The binder covered a mostly helical surface of an HTH domain-containing protein from Lachnospiraceae, where nonpolar side chains lay among arginines beside a short loop. Every structure and binding outcome here was computed, and none was measured.

Target sequence: MDDLRNILPTGKSNAISARELAAKIGVSDRVLRDIVTEDRVKGIVICSSSAGYYLPANKDEIREFCNFMEKRAKHSFIAIQSALRALGEVEGQQTFIP

Starting minibinder, 84 residues: SEEELKLAATEVKAFELFSSEEPSEEGLKDLIEAMEGLSKDSLFEALDFAFAYGQLQIALSEDEKRKKRIQEMMKEVYEKFKDQ

Modelled complex:
Amino acid sequence: MDDLRNILPTGKSNAISARELAAKIGVSDRVLRDIVTEDRVKGIVICSSSAGYYLPANKDEIREFCNFMEKRAKHSFIAIQSALRALGEVEGQQTFIP
Amino acid sequence: SEEELKLAATEVKAFELFSSEEPSEEGLKDLIEAMEGLSKDSLFEALDFAFAYGQLQIALSEDEKRKKRIQEMMKEVYEKFKDQ
Repeated sequence: MDDLRNILPTGKSNAISARELAAKIGVSDRVLRDIVTEDRVKGIVICSSSAGYYLPANKDEIREFCNFMEKRAKHSFIAIQSALRALGEVEGQQTFIP
Repeated sequence: SEEELKLAATEVKAFELFSSEEPSEEGLKDLIEAMEGLSKDSLFEALDFAFAYGQLQIALSEDEKRKKRIQEMMKEVYEKFKDQ
């Protein structure tokens, strides 16, 4: 299979949904994700948003997607810290025994 | 849930590894170990994050040694988990 460079639209505003892309190339959603992963490992920059996948039109779109991914990681870090804090509160509470 | 926390922790490890100026073998080992602990669906999400972010760091970096290191690490992760 040719890589996605000849299939994906260019520019964030032109993003194609995962469902639409999978249908266009005749694969399941899971197989599509495998193809996206393989193409990224090959060195193809593939961006995504809530609207779907796209090739970046310029370096600004690459940085924009990078910022999006970094925000996701920061939100994950915050969720972990909140969970750890909650576990500390449970561990610090006295076990009540009637 | 516990699985959601494992996925979140794994994504943080991928972020820390590939955002580093000198990605370490220890960081890669930690990432792989975290990925081995995930359910299959969470592994797909973690791989998606790691490869998207790793490739972005390669695309934005001007340090050719760092680019090569990240690409080699992404390939190692891919080969490890491609049959899962």

Binder helix 1 lay along the target helix from E70 to A83. Binder helix 3 reached from target T37 and R40 across a nonpolar patch formed by I62, F65, C66 and M69, and helix 4 placed binder Y78 against target T37, E38 and V41. Each candidate carried substitutions in the binder and was compared with the running best, initially the starting design.

The first candidate changed E to F at position 16, in helix 1, where the glutamate had no lasting target contact. This substitution yielded a binder predicted to be tighter. The new ring rested against target I97, probably adding nonpolar contact at the edge of the interface. It was carried forward.

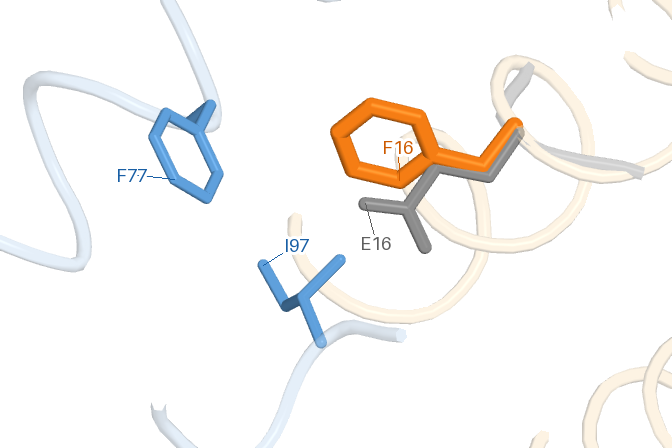
E to F at position 16 near target F77 and I97, with the old side chain gray, the new one orange and target residues blue. The close-ups each come from a single predicted structure, whose polar contacts are dashed; some don't hold up in repeat predictions, and the text doesn't count them.

Next came K to R at position 40, in helix 3, where the lysine sat near the like charge of target R30. In the prediction, this probably made no difference to binding. Arginine left a positive charge in the same neighborhood, so any repulsion presumably remained. Lysine was retained.

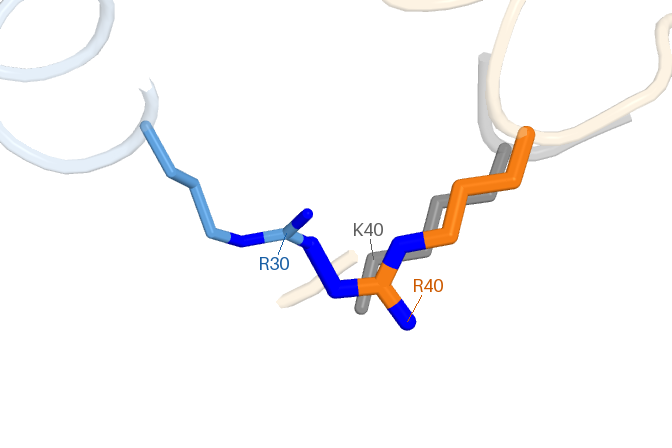
K to R at position 40, beside target R30.

Also in helix 3, F to D at position 44 replaced a ring that had leaned on target R30. When it was introduced, the computed verdict for binding was improvement. Aspartate formed a salt bridge with target R30 and touched R33, while binder Q71 gained a hydrogen bond to the backbone of target V41. A small acid plausibly suited this basic patch better than a bulky ring. The candidate became the running best.

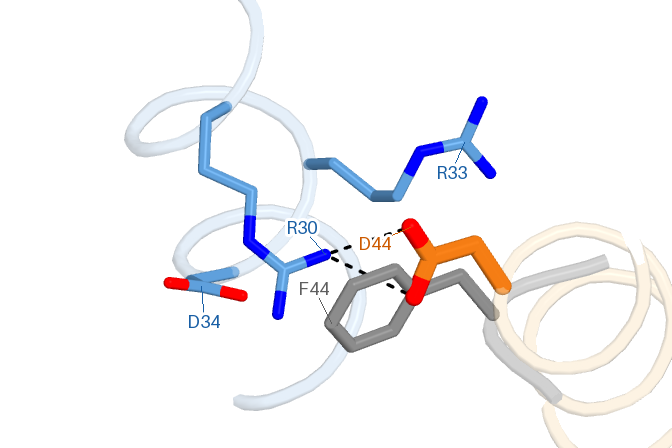
F to D at position 44, with target R30, R33 and D34.

In helix 4, K to W at position 75 replaced a lysine that only grazed target V41. The predicted outcome was a binder likely on par with the running best. Tryptophan settled against that valine, but the added contact apparently offered no net benefit, and it was not adopted.

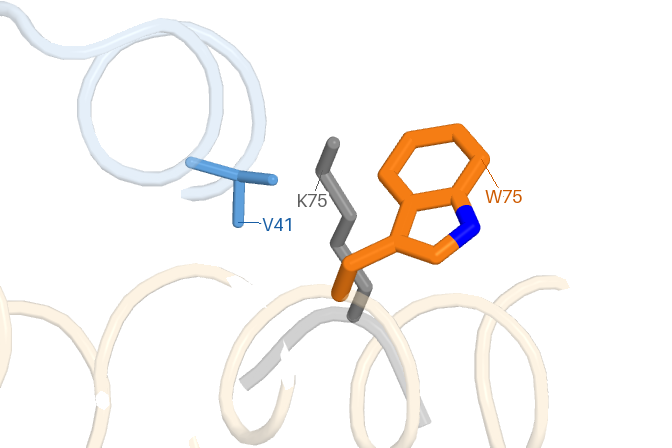
K to W at position 75, beside target V41.

L to M at position 56 altered a helix 3 residue seated on target F65 and C66. Applied to the running best, it yielded a looser binder in the model. Methionine kept those partners and reached target V45, C47 and M69, while binder Q55 picked up target I44. The wider contacts did not explain the loss, though confining a longer, more flexible chain may have carried a cost. Leucine stayed.

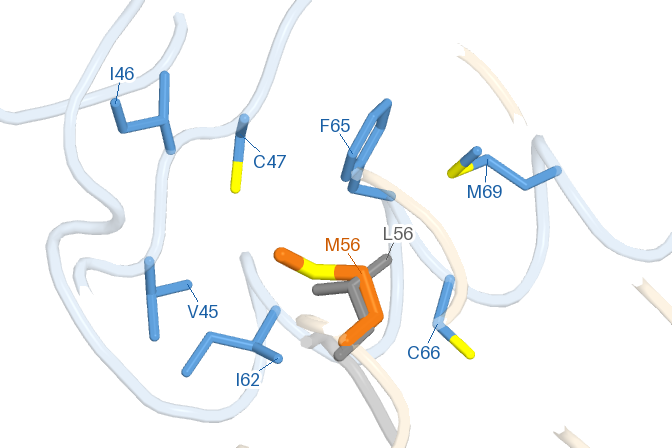
L to M at position 56, among target V45, C47, F65, C66 and M69.

Back in helix 1, E to I at position 11 replaced a glutamate that formed a salt bridge with target R72. By the calculation, this probably improved binding. Isoleucine lay against target A73, and binder E45 took over the pairing with target R72. The interface seemed to have gained nonpolar contact while keeping the arginine's charge matched. Isoleucine was carried forward.

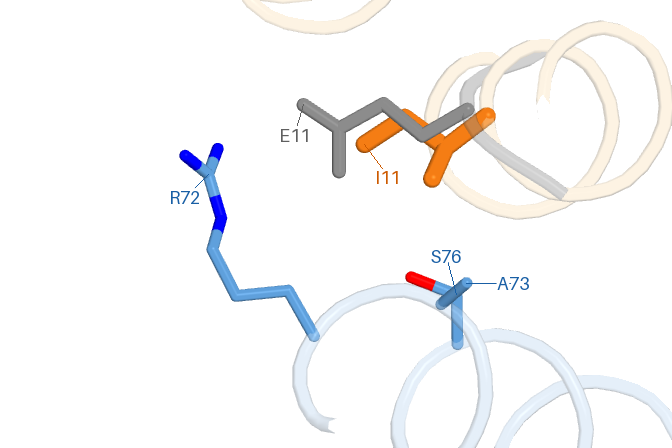
E to I at position 11, with target R72, A73 and S76.

F to Q at position 15 exchanged a helix 1 ring that covered target E70 and A73. With glutamine introduced, the predicted verdict for binding was no change. It kept contact with target A73, and binder E45 nestled against target R72. The ring appeared dispensable, but the running best kept it.

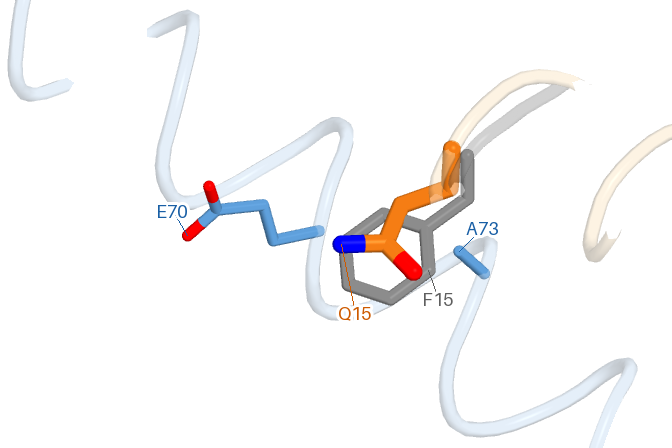
F to Q at position 15, near target E70 and A73.

The next candidate combined E to K at position 2, in helix 1, with F to L at position 51, in helix 3. The glutamate had no consistent partner on the target, whereas the phenylalanine met target T37, R40 and V41. The modelled outcome was a binder likely tighter than the running best. Lysine likewise found no partner, leucine retained target T37 and V41, and binder Y78 lost its hydrogen bond to target E38. Leucine may have fitted more easily, but the contacts offered no clear explanation and neither substitution was tested alone. Both were kept.

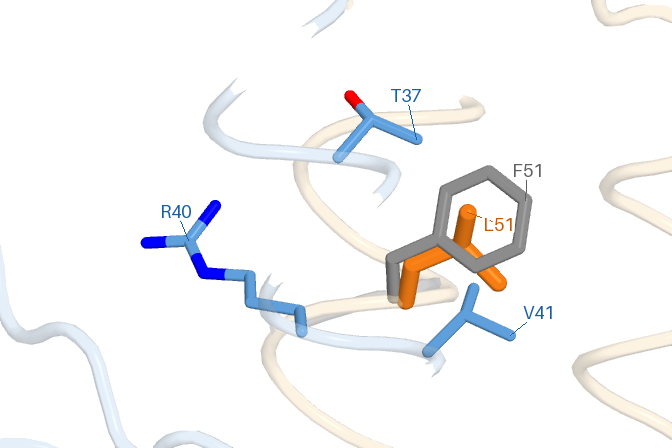
F to L at position 51, with target T37, R40 and V41.

A to K at position 8, L to V at position 56 and K to E at position 75 were made together. The alanine, in helix 1, had touched target S76 and I80, the leucine F65 and C66, and the lysine, faintly, V41. The set yielded a binder expected to hold the target more tightly.

Binder K8 added target A79, binder V56 added target I62 and M69, and binder E75 remained marginal. Elsewhere, binder I11, L47 and A52 gained target R72, T37 and M69, respectively, while binder F49 left target A73. The shorter valine may have let helix 3 settle closer, although no single substitution could be credited. All three entered the running best.

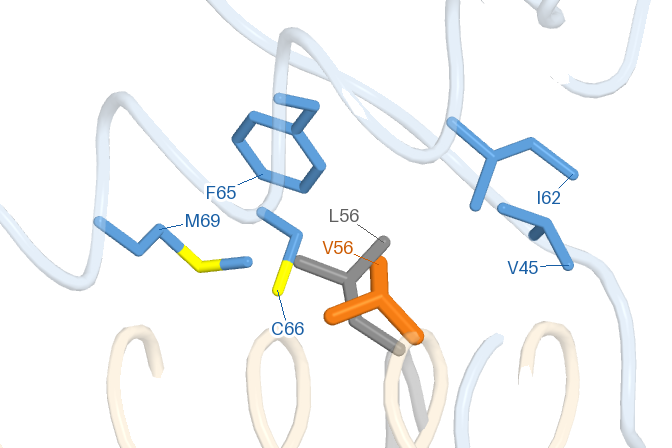
L to V at position 56, among target I62, F65, C66 and M69.

D to Y at position 48 replaced the helix 3 aspartate that formed a salt bridge with target R40. This was predicted to impair binding severely. Tyrosine lay against target R33, V36 and Y53, hydrogen bonding to the last. Other contacts appeared, including a salt bridge from binder D41 to target R30, but helix 1 lost contacts with target R72, A79 and A83. Removing the charge pair and adding bulk probably shifted the binder. Aspartate was retained.

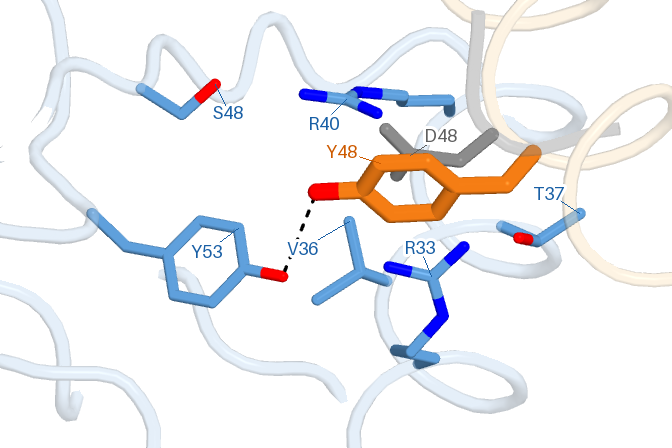
D to Y at position 48, with target R33, V36, R40 and Y53.

Another candidate joined L to Y at position 7, in helix 1, with V to M at position 56 and Q to D at position 57, in helix 3. The leucine had brushed target R72, the valine had sat on the nonpolar patch, and the glutamine had skimmed target C66 and E70. Once these were introduced, the computed verdict for binding was impairment.

Tyrosine hydrogen bonded to target R72, which lost its contacts with binder I11 and E45. Methionine again extended to target V45 and C47, and aspartate made no stable contact. The result agreed with the earlier methionine candidate, though the rearrangement around the arginine or the new acid could also have contributed. None was kept.

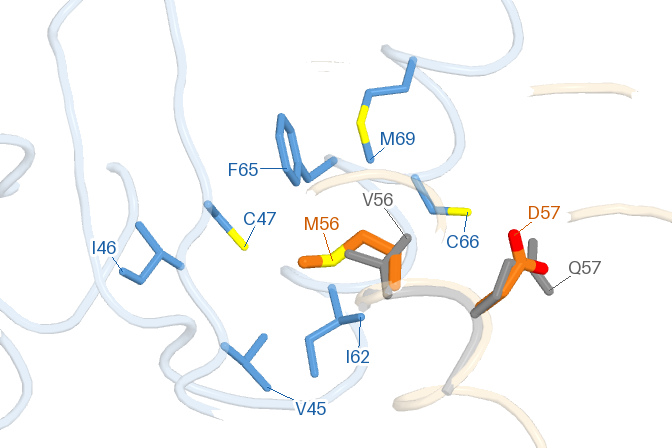
V to M at position 56 and Q to D at position 57, near target V45, C47, I62, F65, C66 and M69.

V to P at position 12, in helix 1, was paired with F to Q at position 49, in helix 3. The valine had rested on target S76 and F77, and the phenylalanine on target M69. The predicted outcome was a binder likely far looser than the running best. Proline kept the valine's partners, but glutamine made no lasting contact, and binder L5 and K8 lost target A83, S76 and A79 between them. Despite new helix 3 contacts with target R40 and M69, a proline-distorted helix, the missing ring or both could have accounted for the drop. The pair was discarded.

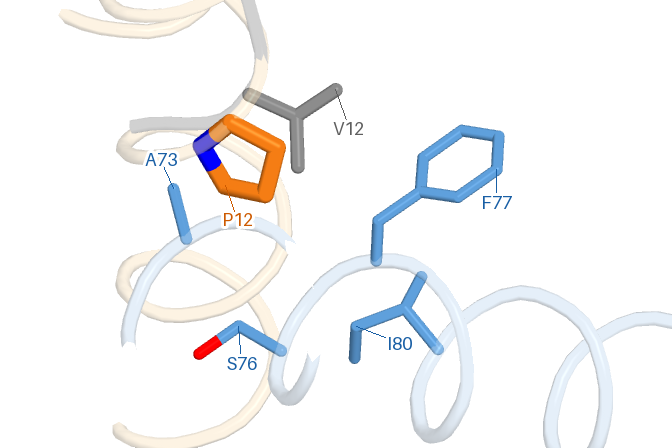
V to P at position 12, with target A73, S76, F77 and I80.

Y to F at position 53 removed the hydroxyl from a helix 3 tyrosine that touched target M69 and E70 and hydrogen bonded to the latter. It yielded a binder computed to be equivalent to the running best. The ring kept the same neighbors without the hydrogen bond, suggesting that the bond contributed little. Tyrosine stayed.

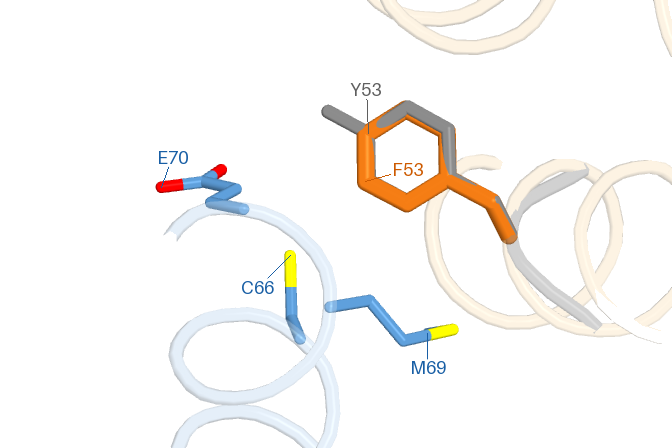
Y to F at position 53, near target C66, M69 and E70.

D to P at position 44 came with E to K at position 75. The aspartate by then formed salt bridges with target R30 and R33, while the glutamate scarcely reached target V41. As modelled, the pair probably made no difference to binding. Proline touched target R33 and lysine stayed peripheral, while binder F49 gained target R72 and binder A52 lost target M69. Unless the substitutions offset each other, the earlier gain at position 44 may have owed more to removing phenylalanine than to adding charge. Neither was adopted.

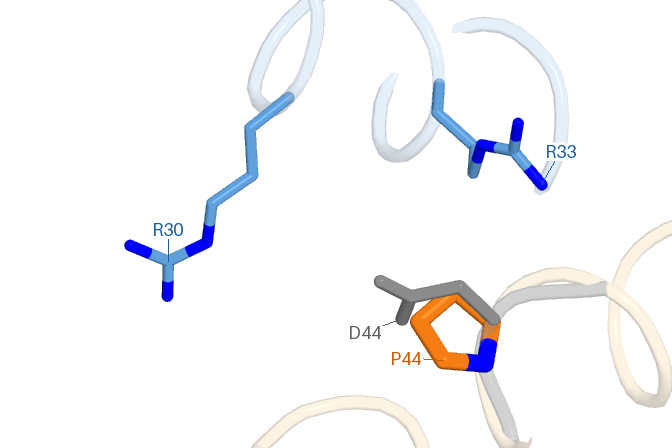
D to P at position 44, beside target R30 and R33.

Q to S at position 55 shortened a helix 3 side chain lying on target loop residues G43 and V45. With serine in place, the expected verdict for binding was no change. It only brushed target R40 and V45, so the glutamine's loop contacts seemed to matter little. The running best stood.

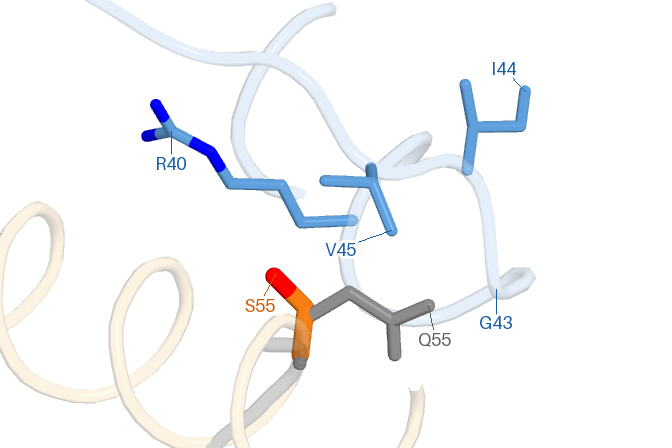
Q to S at position 55, with target R40, G43, I44 and V45.

V to I at position 12, F to L at position 49 and Y to H at position 53 were combined. The valine had met target S76 and F77, the phenylalanine M69, and the tyrosine M69 and E70. The computed outcome was a binder likely much looser than the running best.

Isoleucine kept only target F77, leucine hardly reached target M69, and histidine preserved the tyrosine's contacts, hydrogen bond included. Binder F15 gained target M69, but helix 1 lost contacts with target R72, A79 and A83. Extra bulk at position 12 or poorer nonpolar cover of target M69 may have unseated the binder, though the effects could not be separated. The set was dropped.

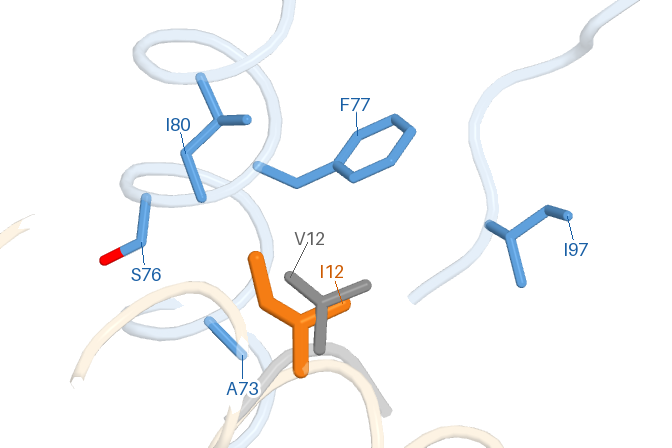
V to I at position 12, near target A73, S76, F77 and I80.

The overall best design carried E to K at position 2, A to K at 8, E to I at 11, E to F at 16, F to D at 44, F to L at 51, L to V at 56 and K to E at 75. It was predicted to bind far better than the start, with a confidently modelled interface.

Final sequence: SKEELKLKATIVKAFFLFSSEEPSEEGLKDLIEAMEGLSKDSLDEALDFALAYGQVQIALSEDEKRKKRIQEMMEEVYEKFKDQ

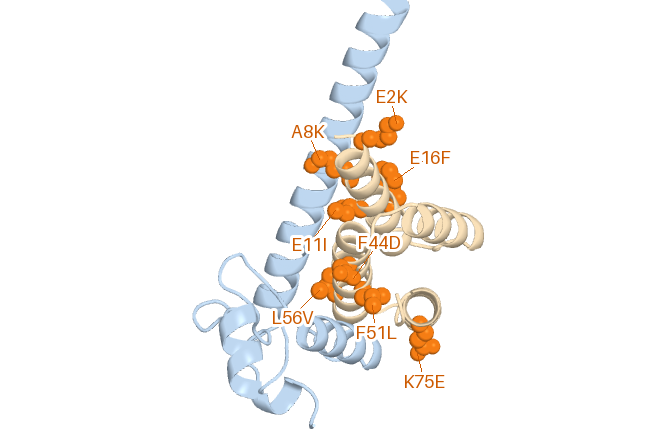
The final complex, with the target pale blue, the binder pale orange and side chains that differ from the start as orange spheres.

On binder helix 1, the predictions favored nonpolar contact along the target from R72 to A83. Isoleucine at position 11 and phenylalanine at 16, which finally rested on target F77, each outperformed glutamate. On helix 3, they favored aspartate at 48 facing target R40, with glutamate at 45 available to target R72, and a small residue at 44, where charge appeared optional. Leucine at 51 against target T37 and V41, valine at 56 on the nonpolar patch and lysine at 8 belonged to favored combinations, without individual proof.

The predictions disfavored tyrosine at binder position 48, methionine at 56, and replacing V12 and F49 together, which accompanied a large loss each time. They were largely indifferent to the ring at 15, the hydroxyl at 53 and the substitutions tried singly at 40, 55 and 75. Overall, they favored compact nonpolar side chains at the center of the interface and acidic partners for target R40 and R72, while longer side chains that simply touched more of the target brought no dependable gain.